Substitutions in a minibinder against an Spt4/RpoE2 zinc finger domain-containing protein

The starting design is a helical, 78-residue minibinder against an Spt4/RpoE2 zinc finger domain-containing protein from Gammaproteobacteria. All structures and binding outcomes here are computational estimates, and none has been measured.

Target sequence: MSWSLRTESKPRARKAYECDACEWLINVGTDDLSDDELTLYEQAKNESFSIQPGQTYVKVEGIWDGEFTVFRARLEMHALCIKHNIYDC

Starting design: QKEKALRRMFKFMLMIASEGKSEKEIEALSMIGELVLDDPDSSADSIIKEGNFSPETVEKLRKWHSKFRKMAKRKLSQ

A model of the two together, with the target as the first chain:
């Protein structure tokens, strides 16, 4: 069974969170990013690859194989990962 | 610690990668992921052969295996 009760929202952060999209980019690498995209990556790096308080971010949650799972990411980093198929084959 | 982080990435990869895939493909992806989490140098050949997938699907599964194996090795070396 895949995901159930999957929801996506864009809340405003009340505290710092680790950015899961950043974790993906760090481990896959940035070789395919343009100069403008690398600037976004460096901005996230300057913020410790984290979502900062006050930032609007993407939150995806659901149940996978009976376990609740949550994903949080900076909007711009999530968009880069989708554009470059970082999360998929 | 590092294993927990890898397992979290694995679950998220499955969440994103599962869209538009058959249950059989998702099951194979899950088994390959667990195999890699146990030992990144493991072969996925038996899992892929057991599924009797089309050549196109076999290629996708091998690419996924390679990608996750590289990520796991990179993460464990941090």
């Amino acid at each position: 069974m895949s995901w159930s009760l999957r929801t996506e929202s864009k809340p405003r952060a009340r505290k710092a969170y680790e950015c899961d999209a950043c974790e993906w980019l760090i481990n896959v690498g940035t070789d395919d990013l343009s100069d403008d995209e690398l600037t976004l990556y460096e901005q996230a790096k300057n913020e410790s690859f984290s979502i900062q308080p006050g930032q609007t971010y993407v939150k995806v949650e659901g149940i996978w194989d009976g376990e609740f799972t949550v994903f949080r990411a900076r909007l711009e980093m999530h968009a880069l990962c989708i554009k470059h198929n970082i999360y998929d084959c | 610690q590092k294993e927990k982080a890898l397992r979290r990435m694995f679950k998220f990869m499955l969440m994103i990668a599962s869209e538009g895939k058959s249950e059989k493909e998702i099951e194979a992806l899950s088994m390959i992921g667990e195999l890699v989490l146990d030992d990144p140098d493991s072969s996925a050949d038996s899992i892929i052969k057991e599924g009797n997938f089309s050549p196109e699907t076999v290629e996708k599964l091998r690419k996924w295996h390679s990608k996750f194996r590289k990520m796991a090795k990179r993460k464990l070396s941090q």

The binder's first helix lays hydrophobic side chains against the target's Trp3, Trp24, Val60, Trp64, Phe71 and Tyr87. Its fourth helix reaches the target's Glu23, Trp24, Asn27 and C-terminal loop, and salt bridges flank both helices. Every substitution below is in the binder.

The first mutant has leucine in place of Met15, which packs on the target's Trp3 and Val60, and glutamine in place of Arg74, which hydrogen bonds to the target's Asn27 backbone. It is predicted to stick about as well as the start, which is kept. Leu15 adds the target's Arg6 and Thr69, while Gln74 only grazes Asn27, so a gain may offset a loss.

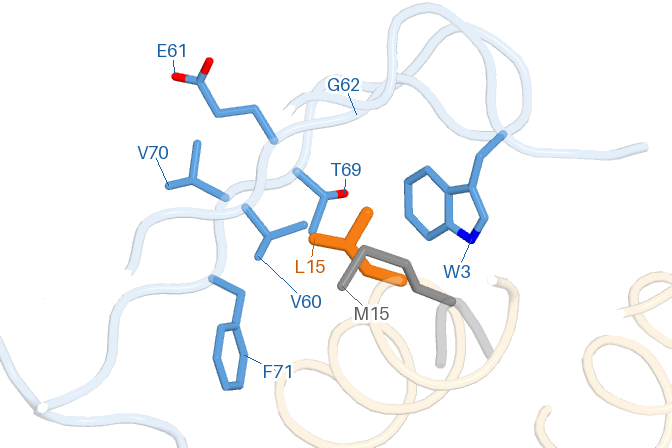
Leucine in place of Met15 near the target's Trp3, Val60 and Thr69, with the old side chain gray, the new one orange and target residues blue. In every panel, a dashed line is a polar contact in that particular model; the text follows the consensus of the predictions, so the two can differ.

Next come threonine in place of Lys11 and isoleucine in place of Leu14. Both old residues touch the target's Trp64, and Lys11 pairs with its Glu67. In the prediction, this mutant associates about as readily as the start, which stays. Both new residues still touch Trp64, and Thr11 trades the salt bridge for packing on the target's Thr69, suggesting that the charge pair is replaceable.

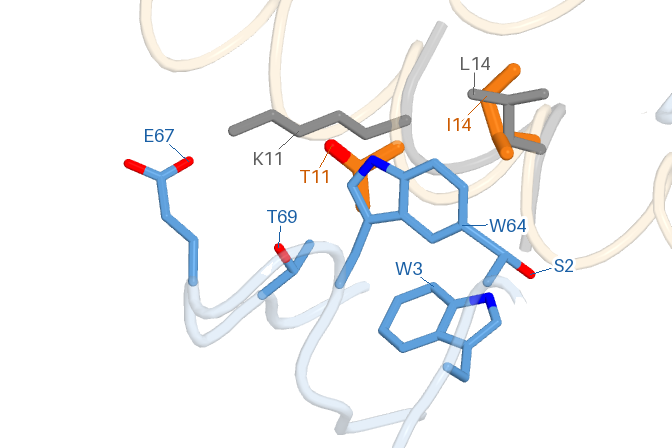
Threonine in place of Lys11 and isoleucine in place of Leu14, near the target's Trp64, Glu67 and Thr69.

With arginine in place of Lys75, the salt-bridge partner of the target's Glu23, the modelled interface binds much as before, and lysine stays. Arginine reaches the target's Glu18 as well, but an extra charge pair probably earns little when it competes with water.

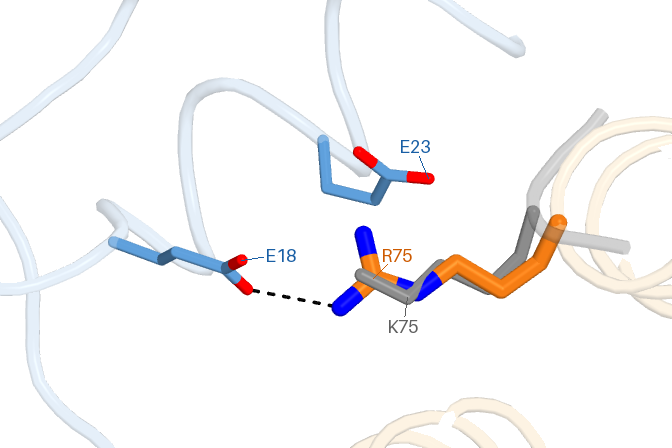
Arginine in place of Lys75 near the target's Glu18 and Glu23, with the old binder laid onto the new pose.

Another mutant takes isoleucine in place of Phe12, which rests on the target's Trp24 and Phe71, and proline in place of Lys75, again paired with the target's Glu23. It is expected to stick about as well as the start and is set aside. Ile12 touches the target's Asp20 and Phe71, and Pro75 makes no lasting contact. Neither the ring nor the charge seems essential.

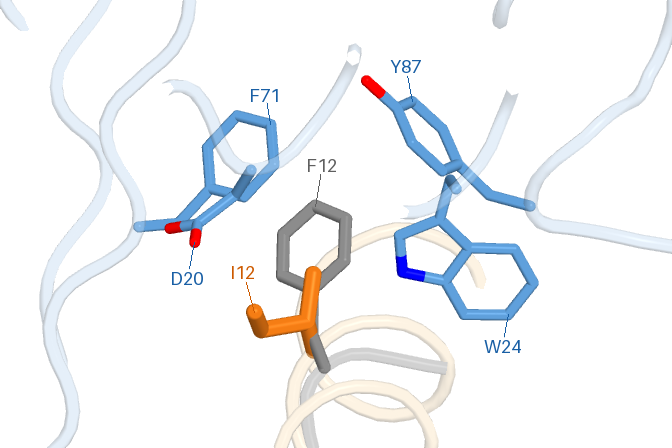
Isoleucine in place of Phe12, near the target's Asp20, Trp24 and Phe71.

Histidine goes in place of Met9, which lies against the target's Glu23 and Asn27. The mutant is predicted to associate more readily and becomes the best design so far. His9 packs on the target's Asp20, Glu23 and Trp24 and hydrogen bonds to Trp24, while the binder's Lys67 and Lys70 gain bonds to the target's Asn27. A polar ring plausibly suits this mixed acidic and aromatic patch better than methionine.

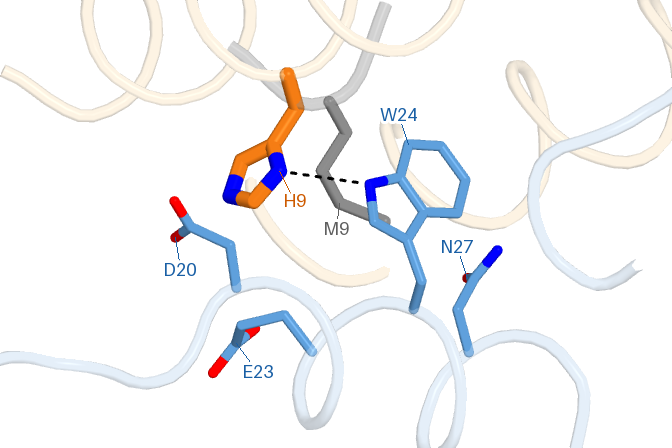
Histidine in place of Met9, near the target's Asp20, Glu23, Trp24 and Asn27.

Aspartate is tried in place of Glu19, a loop residue with no stable target contact in the current model. The computed interface binds about the same, and glutamate stays. The shorter acid finds no partner either, which probably explains the indifference.

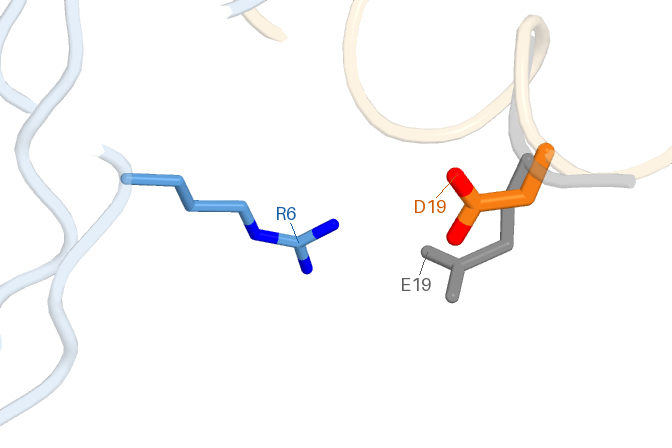
Aspartate in place of Glu19, near the target's Arg6.

The binder bearing arginine in place of Lys70, which packs on the target's Asn27 and bonds to its backbone, is predicted to stick about as well as the best design so far. Arginine repeats both contacts, so either long, basic side chain appears to serve. Lysine is kept.

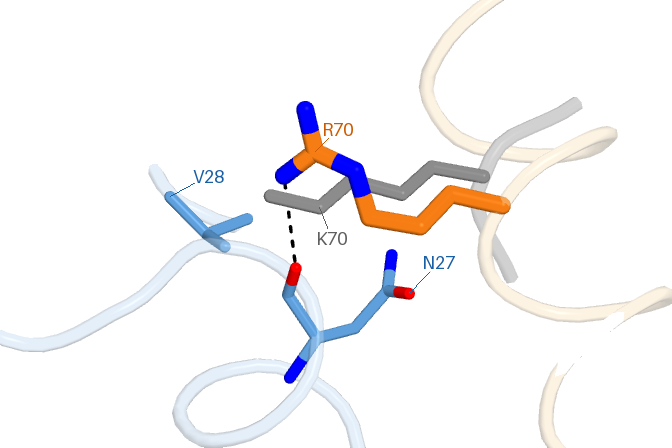
Arginine in place of Lys70, near the target's Asn27 and Val28.

Isoleucine in place of Leu14, which touches the target's Trp64, now comes with methionine in place of the binder's own Trp64, which skims the target's Cys89. Modelled association improves, and both carry forward. Ile14 keeps the same partner, and Met64 only brushes the target's Tyr87 and Asp88. Losing a bulky ring may let the binder settle, as its Arg8 now bonds to the target's Val70 backbone, but neither substitution is isolated.

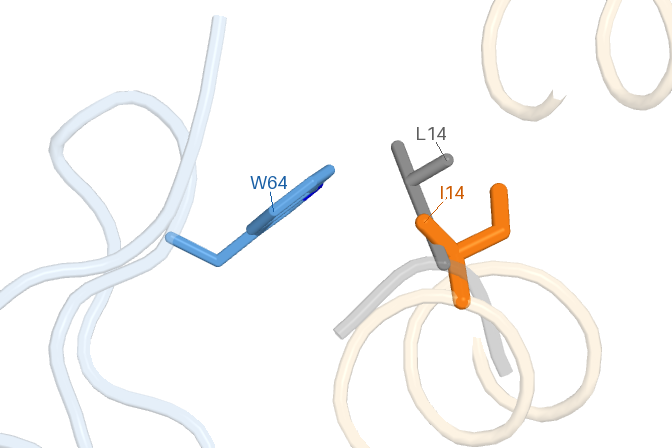
Isoleucine in place of Leu14, beside the target's Trp64.

The next mutant has leucine in place of Met15 and proline in place of Glu19. Here Met15 packs on the target's Trp3 and makes a backbone hydrogen bond to its Arg6, with which Glu19 now pairs. The interface is predicted to bind better, and both are kept. Leu15 spreads across the target's Trp3, Arg6, Val60, Glu61 and Thr69, while Pro19 packs on Arg6. Branched leucine may fill this site better and proline may stiffen the loop. Leu15 gave no net gain alongside Gln74, so its share is uncertain.

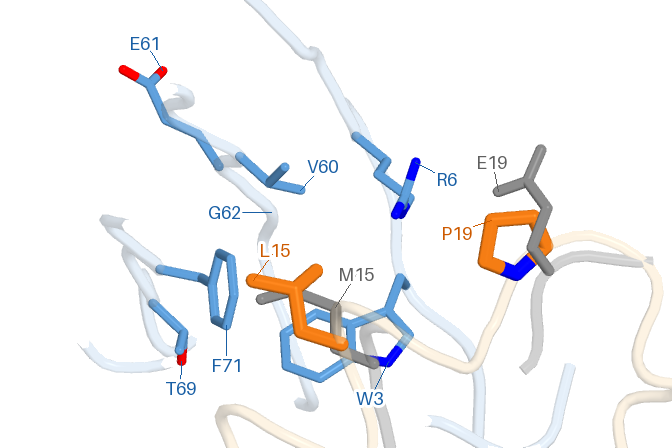
Leucine in place of Met15 and proline in place of Glu19, near the target's Trp3, Arg6, Val60 and Thr69.

Arginine in place of Ile16 is combined with tyrosine in place of the binder's Glu23 and arginine in place of Lys63. Ile16 nestles among the target's Val60, Phe71, His78 and Tyr87, while the other two graze its Met1 and Asp88, respectively. This binder is expected to stick far worse and is dropped. Arg16 retains only Tyr87, Tyr23 still grazes Met1, and Arg63 touches the target's Cys89. A long, charged side chain in a hydrophobic pocket is the likeliest cause, though it is not tested alone.

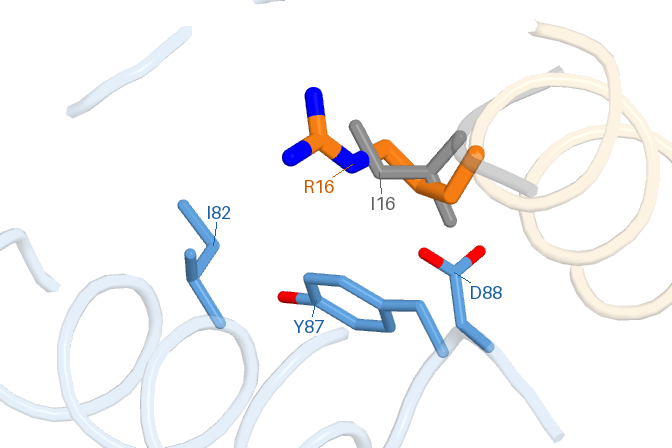
Arginine in place of Ile16 near the target's Ile82, Tyr87 and Asp88, with the old binder laid onto the new pose.

Valine in place of Ile16, in that same pocket, comes with phenylalanine in place of Met71, which lies on the target's Glu23, Trp24 and Asn27. The mutant is predicted to associate far less readily, and neither is adopted. The binder's Phe71 keeps methionine's partners, but Val16 loses the target's Val60 and His78. In this background the pocket may be underfilled, or the new ring may crowd its neighbours.

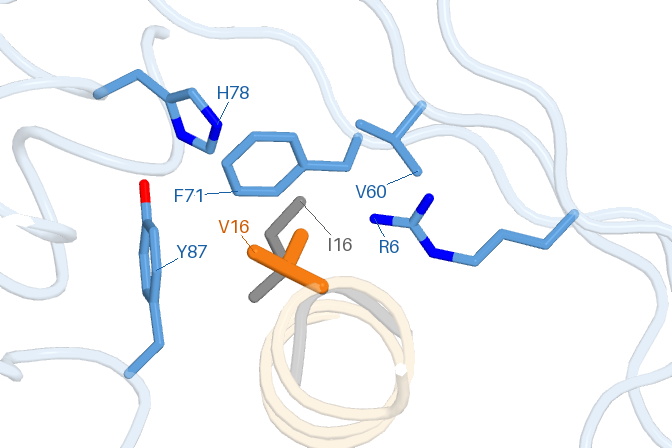
Valine in place of Ile16, near the target's Val60, Phe71, His78 and Tyr87.

A further mutant has tyrosine in place of Lys11, methionine in place of Leu15 and leucine in place of Lys21. The lysines bond to the target's Glu67 and Asp88 backbone, respectively, and Leu15 covers the patch around its Val60. The computed interface binds far worse, and the mutant is discarded. Tyr11 meets the target's Trp3 and Trp64, Met15 loses its Glu61 and Thr69, and Leu21 scarcely reaches its Cys89. Thinner packing and lost polar bonds may add up.

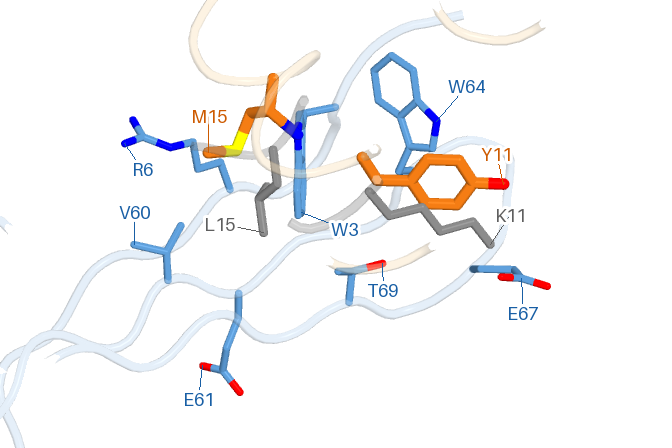
Methionine in place of Leu15 and tyrosine in place of Lys11, near the target's Trp3, Val60, Trp64 and Glu67.

Next are alanine in place of Phe12, methionine in place of Phe68 and phenylalanine in place of Met71. Phe12 now touches the target's Asp20, Thr69 and Val70, Phe68 its Trp24, and Met71 its Glu23, Trp24 and Asn27. This binder is predicted to stick better, and all three carry forward. Ala12 meets the target's Phe71, Met68 skims Trp24, and the binder's Phe71 keeps methionine's contacts. The binder's Arg8 regains bonds to the target's Asp20 and Val70, and His9 trades the target's Trp24 for Glu18. Removing two rings may make room for the one at 71, which earlier belonged to a much poorer mutant.

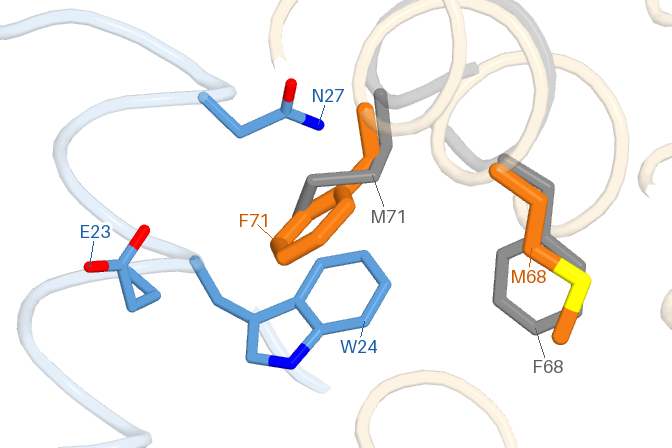
Phenylalanine in place of Met71 and methionine in place of Phe68, near the target's Glu23, Trp24 and Asn27.

Isoleucine in place of Lys21, which bonds to the target's Asp88 backbone, is paired with tyrosine in place of the binder's Glu23, which grazes the target's Met1. Predicted association is poorer, and both are left behind. Ile21 makes a backbone bond to the target's Ser2 and Tyr23 packs on its Trp64, but the binder's Met13 and Ala17 leave the target's Tyr87. The new contacts may pull the first helix out of position.

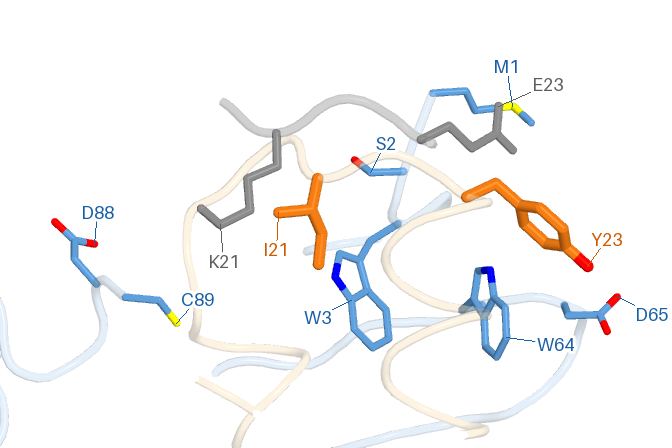
Tyrosine in place of the binder's Glu23 and isoleucine in place of Lys21, near the target's Ser2, Trp64 and Asp88.

Phenylalanine goes in place of Met13, which spans the target's Trp24 and Tyr87, and valine in place of Ile16, still in the pocket by the target's Val60 and His78. The modelled interface binds better, making this the best design so far. Phe13 touches both aromatic residues. Val16 again keeps only the target's Phe71 and Tyr87 as packing partners, but adds a backbone bond to its Arg6. Valine's earlier showing therefore seems to depend on context: with Ala12 and Phe13, the helix may fit differently.

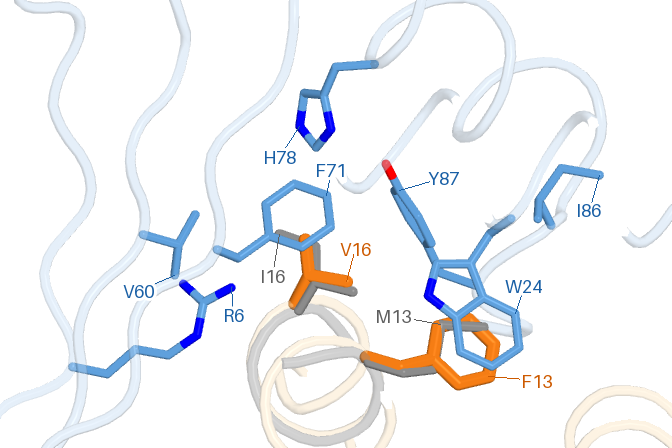
Valine in place of Ile16 and phenylalanine in place of Met13, near the target's Arg6, Trp24, Phe71 and Tyr87.

The binder bearing alanine in place of Phe10 and glutamine in place of Met64, residues that pack on the target's Trp24 and Asp88 respectively, is expected to stick far worse and is dropped. Ala10 loses touch with the target, although Gln64 adds hydrogen bonds to the backbone of its Tyr87 and Asp88. Those bonds apparently cannot repay the lost hydrophobic bulk, which may also support the binder's fold.

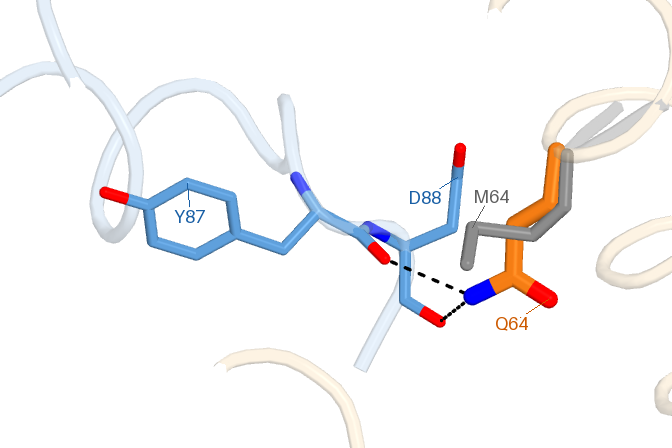
Glutamine in place of Met64, near the target's Tyr87 and Asp88.

Isoleucine in place of Leu6, which has no lasting target contact, comes with glycine in place of Ser30, which touches the target's Trp64. The mutant is predicted to associate about as readily as the best design so far, which stays. Ile6 remains out of contact and Gly30 just brushes Trp64, so the serine probably contributes little.

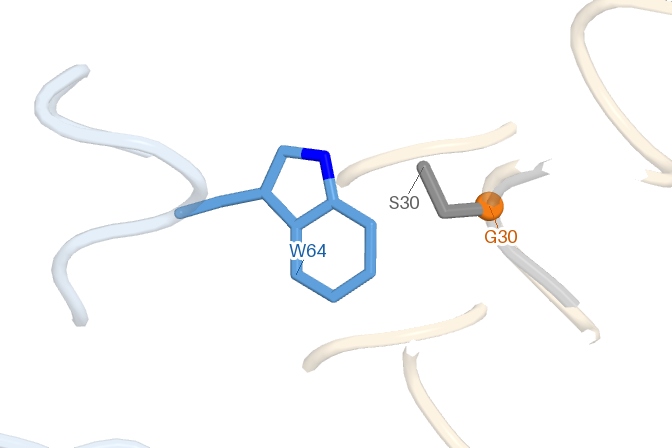
Glycine in place of Ser30, beside the target's Trp64.

With serine in place of both Gln1 and Gly20, loop residues that do not consistently touch the target, the computed interface binds much the same. Neither serine finds a partner, which likely explains the result, and neither is kept.

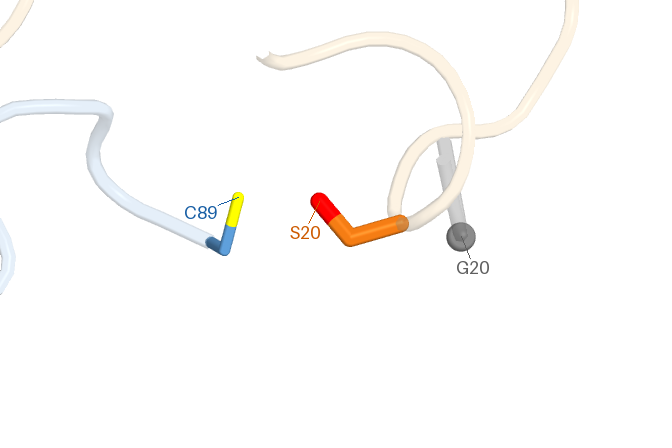
Serine in place of Gly20, near the target's Cys89.

The binder bearing leucine in place of Glu3, which has no regular target contact, is predicted to stick about as well as the best design so far. Leucine also stays clear of the target, so it presumably has nothing to bury against, and glutamate remains.

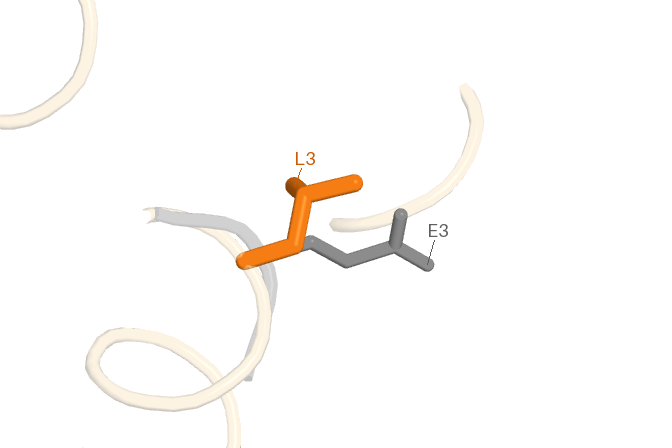
Leucine in place of Glu3, with no target residue close enough to draw.

The overall best is the mutant that introduced Phe13 and Val16. It also carries His9, Ala12, Ile14, Leu15, Pro19, Met64, Met68 and Phe71. Its interface is confidently modelled, and its predicted binding is far better than that of the start.

Final design: QKEKALRRHFKAFILVASPGKSEKEIEALSMIGELVLDDPDSSADSIIKEGNFSPETVEKLRKMHSKMRKFAKRKLSQ

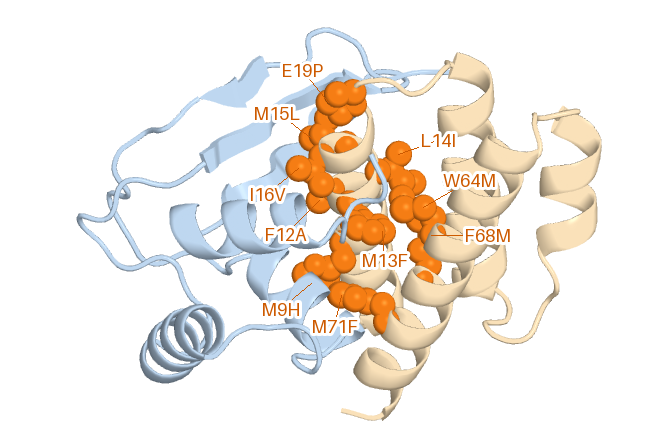
The whole final complex, with the target pale blue, the binder pale orange and the side chains that differ from the start as orange spheres.

For this target, the predictions favor a hydrophobic first helix with carefully matched side-chain sizes. Leucine at binder position 15 covers the target's Trp3, Val60 and Thr69, while alanine at 12 and valine at 16 meet its Phe71. Phenylalanines at 10, 13 and 71 gather around the target's Trp24, with Phe13 also reaching Tyr87. These choices work as a set, since Val16 and Phe71 fare badly in an earlier background.

Around that core, the predictions favor histidine at binder position 9 near the target's acidic residues, proline at 19 against its Arg6, and methionine at 64. The binder's Arg8, Lys21, Lys67 and Lys70 supply bonds to the target's backbone, while the salt bridges from 11 and 75 appear replaceable. The things to avoid, each inferred from combined substitutions, are a positive charge at 16, hydrophobic replacements at 21 and 23, and loss of hydrophobic bulk at 10 and 64.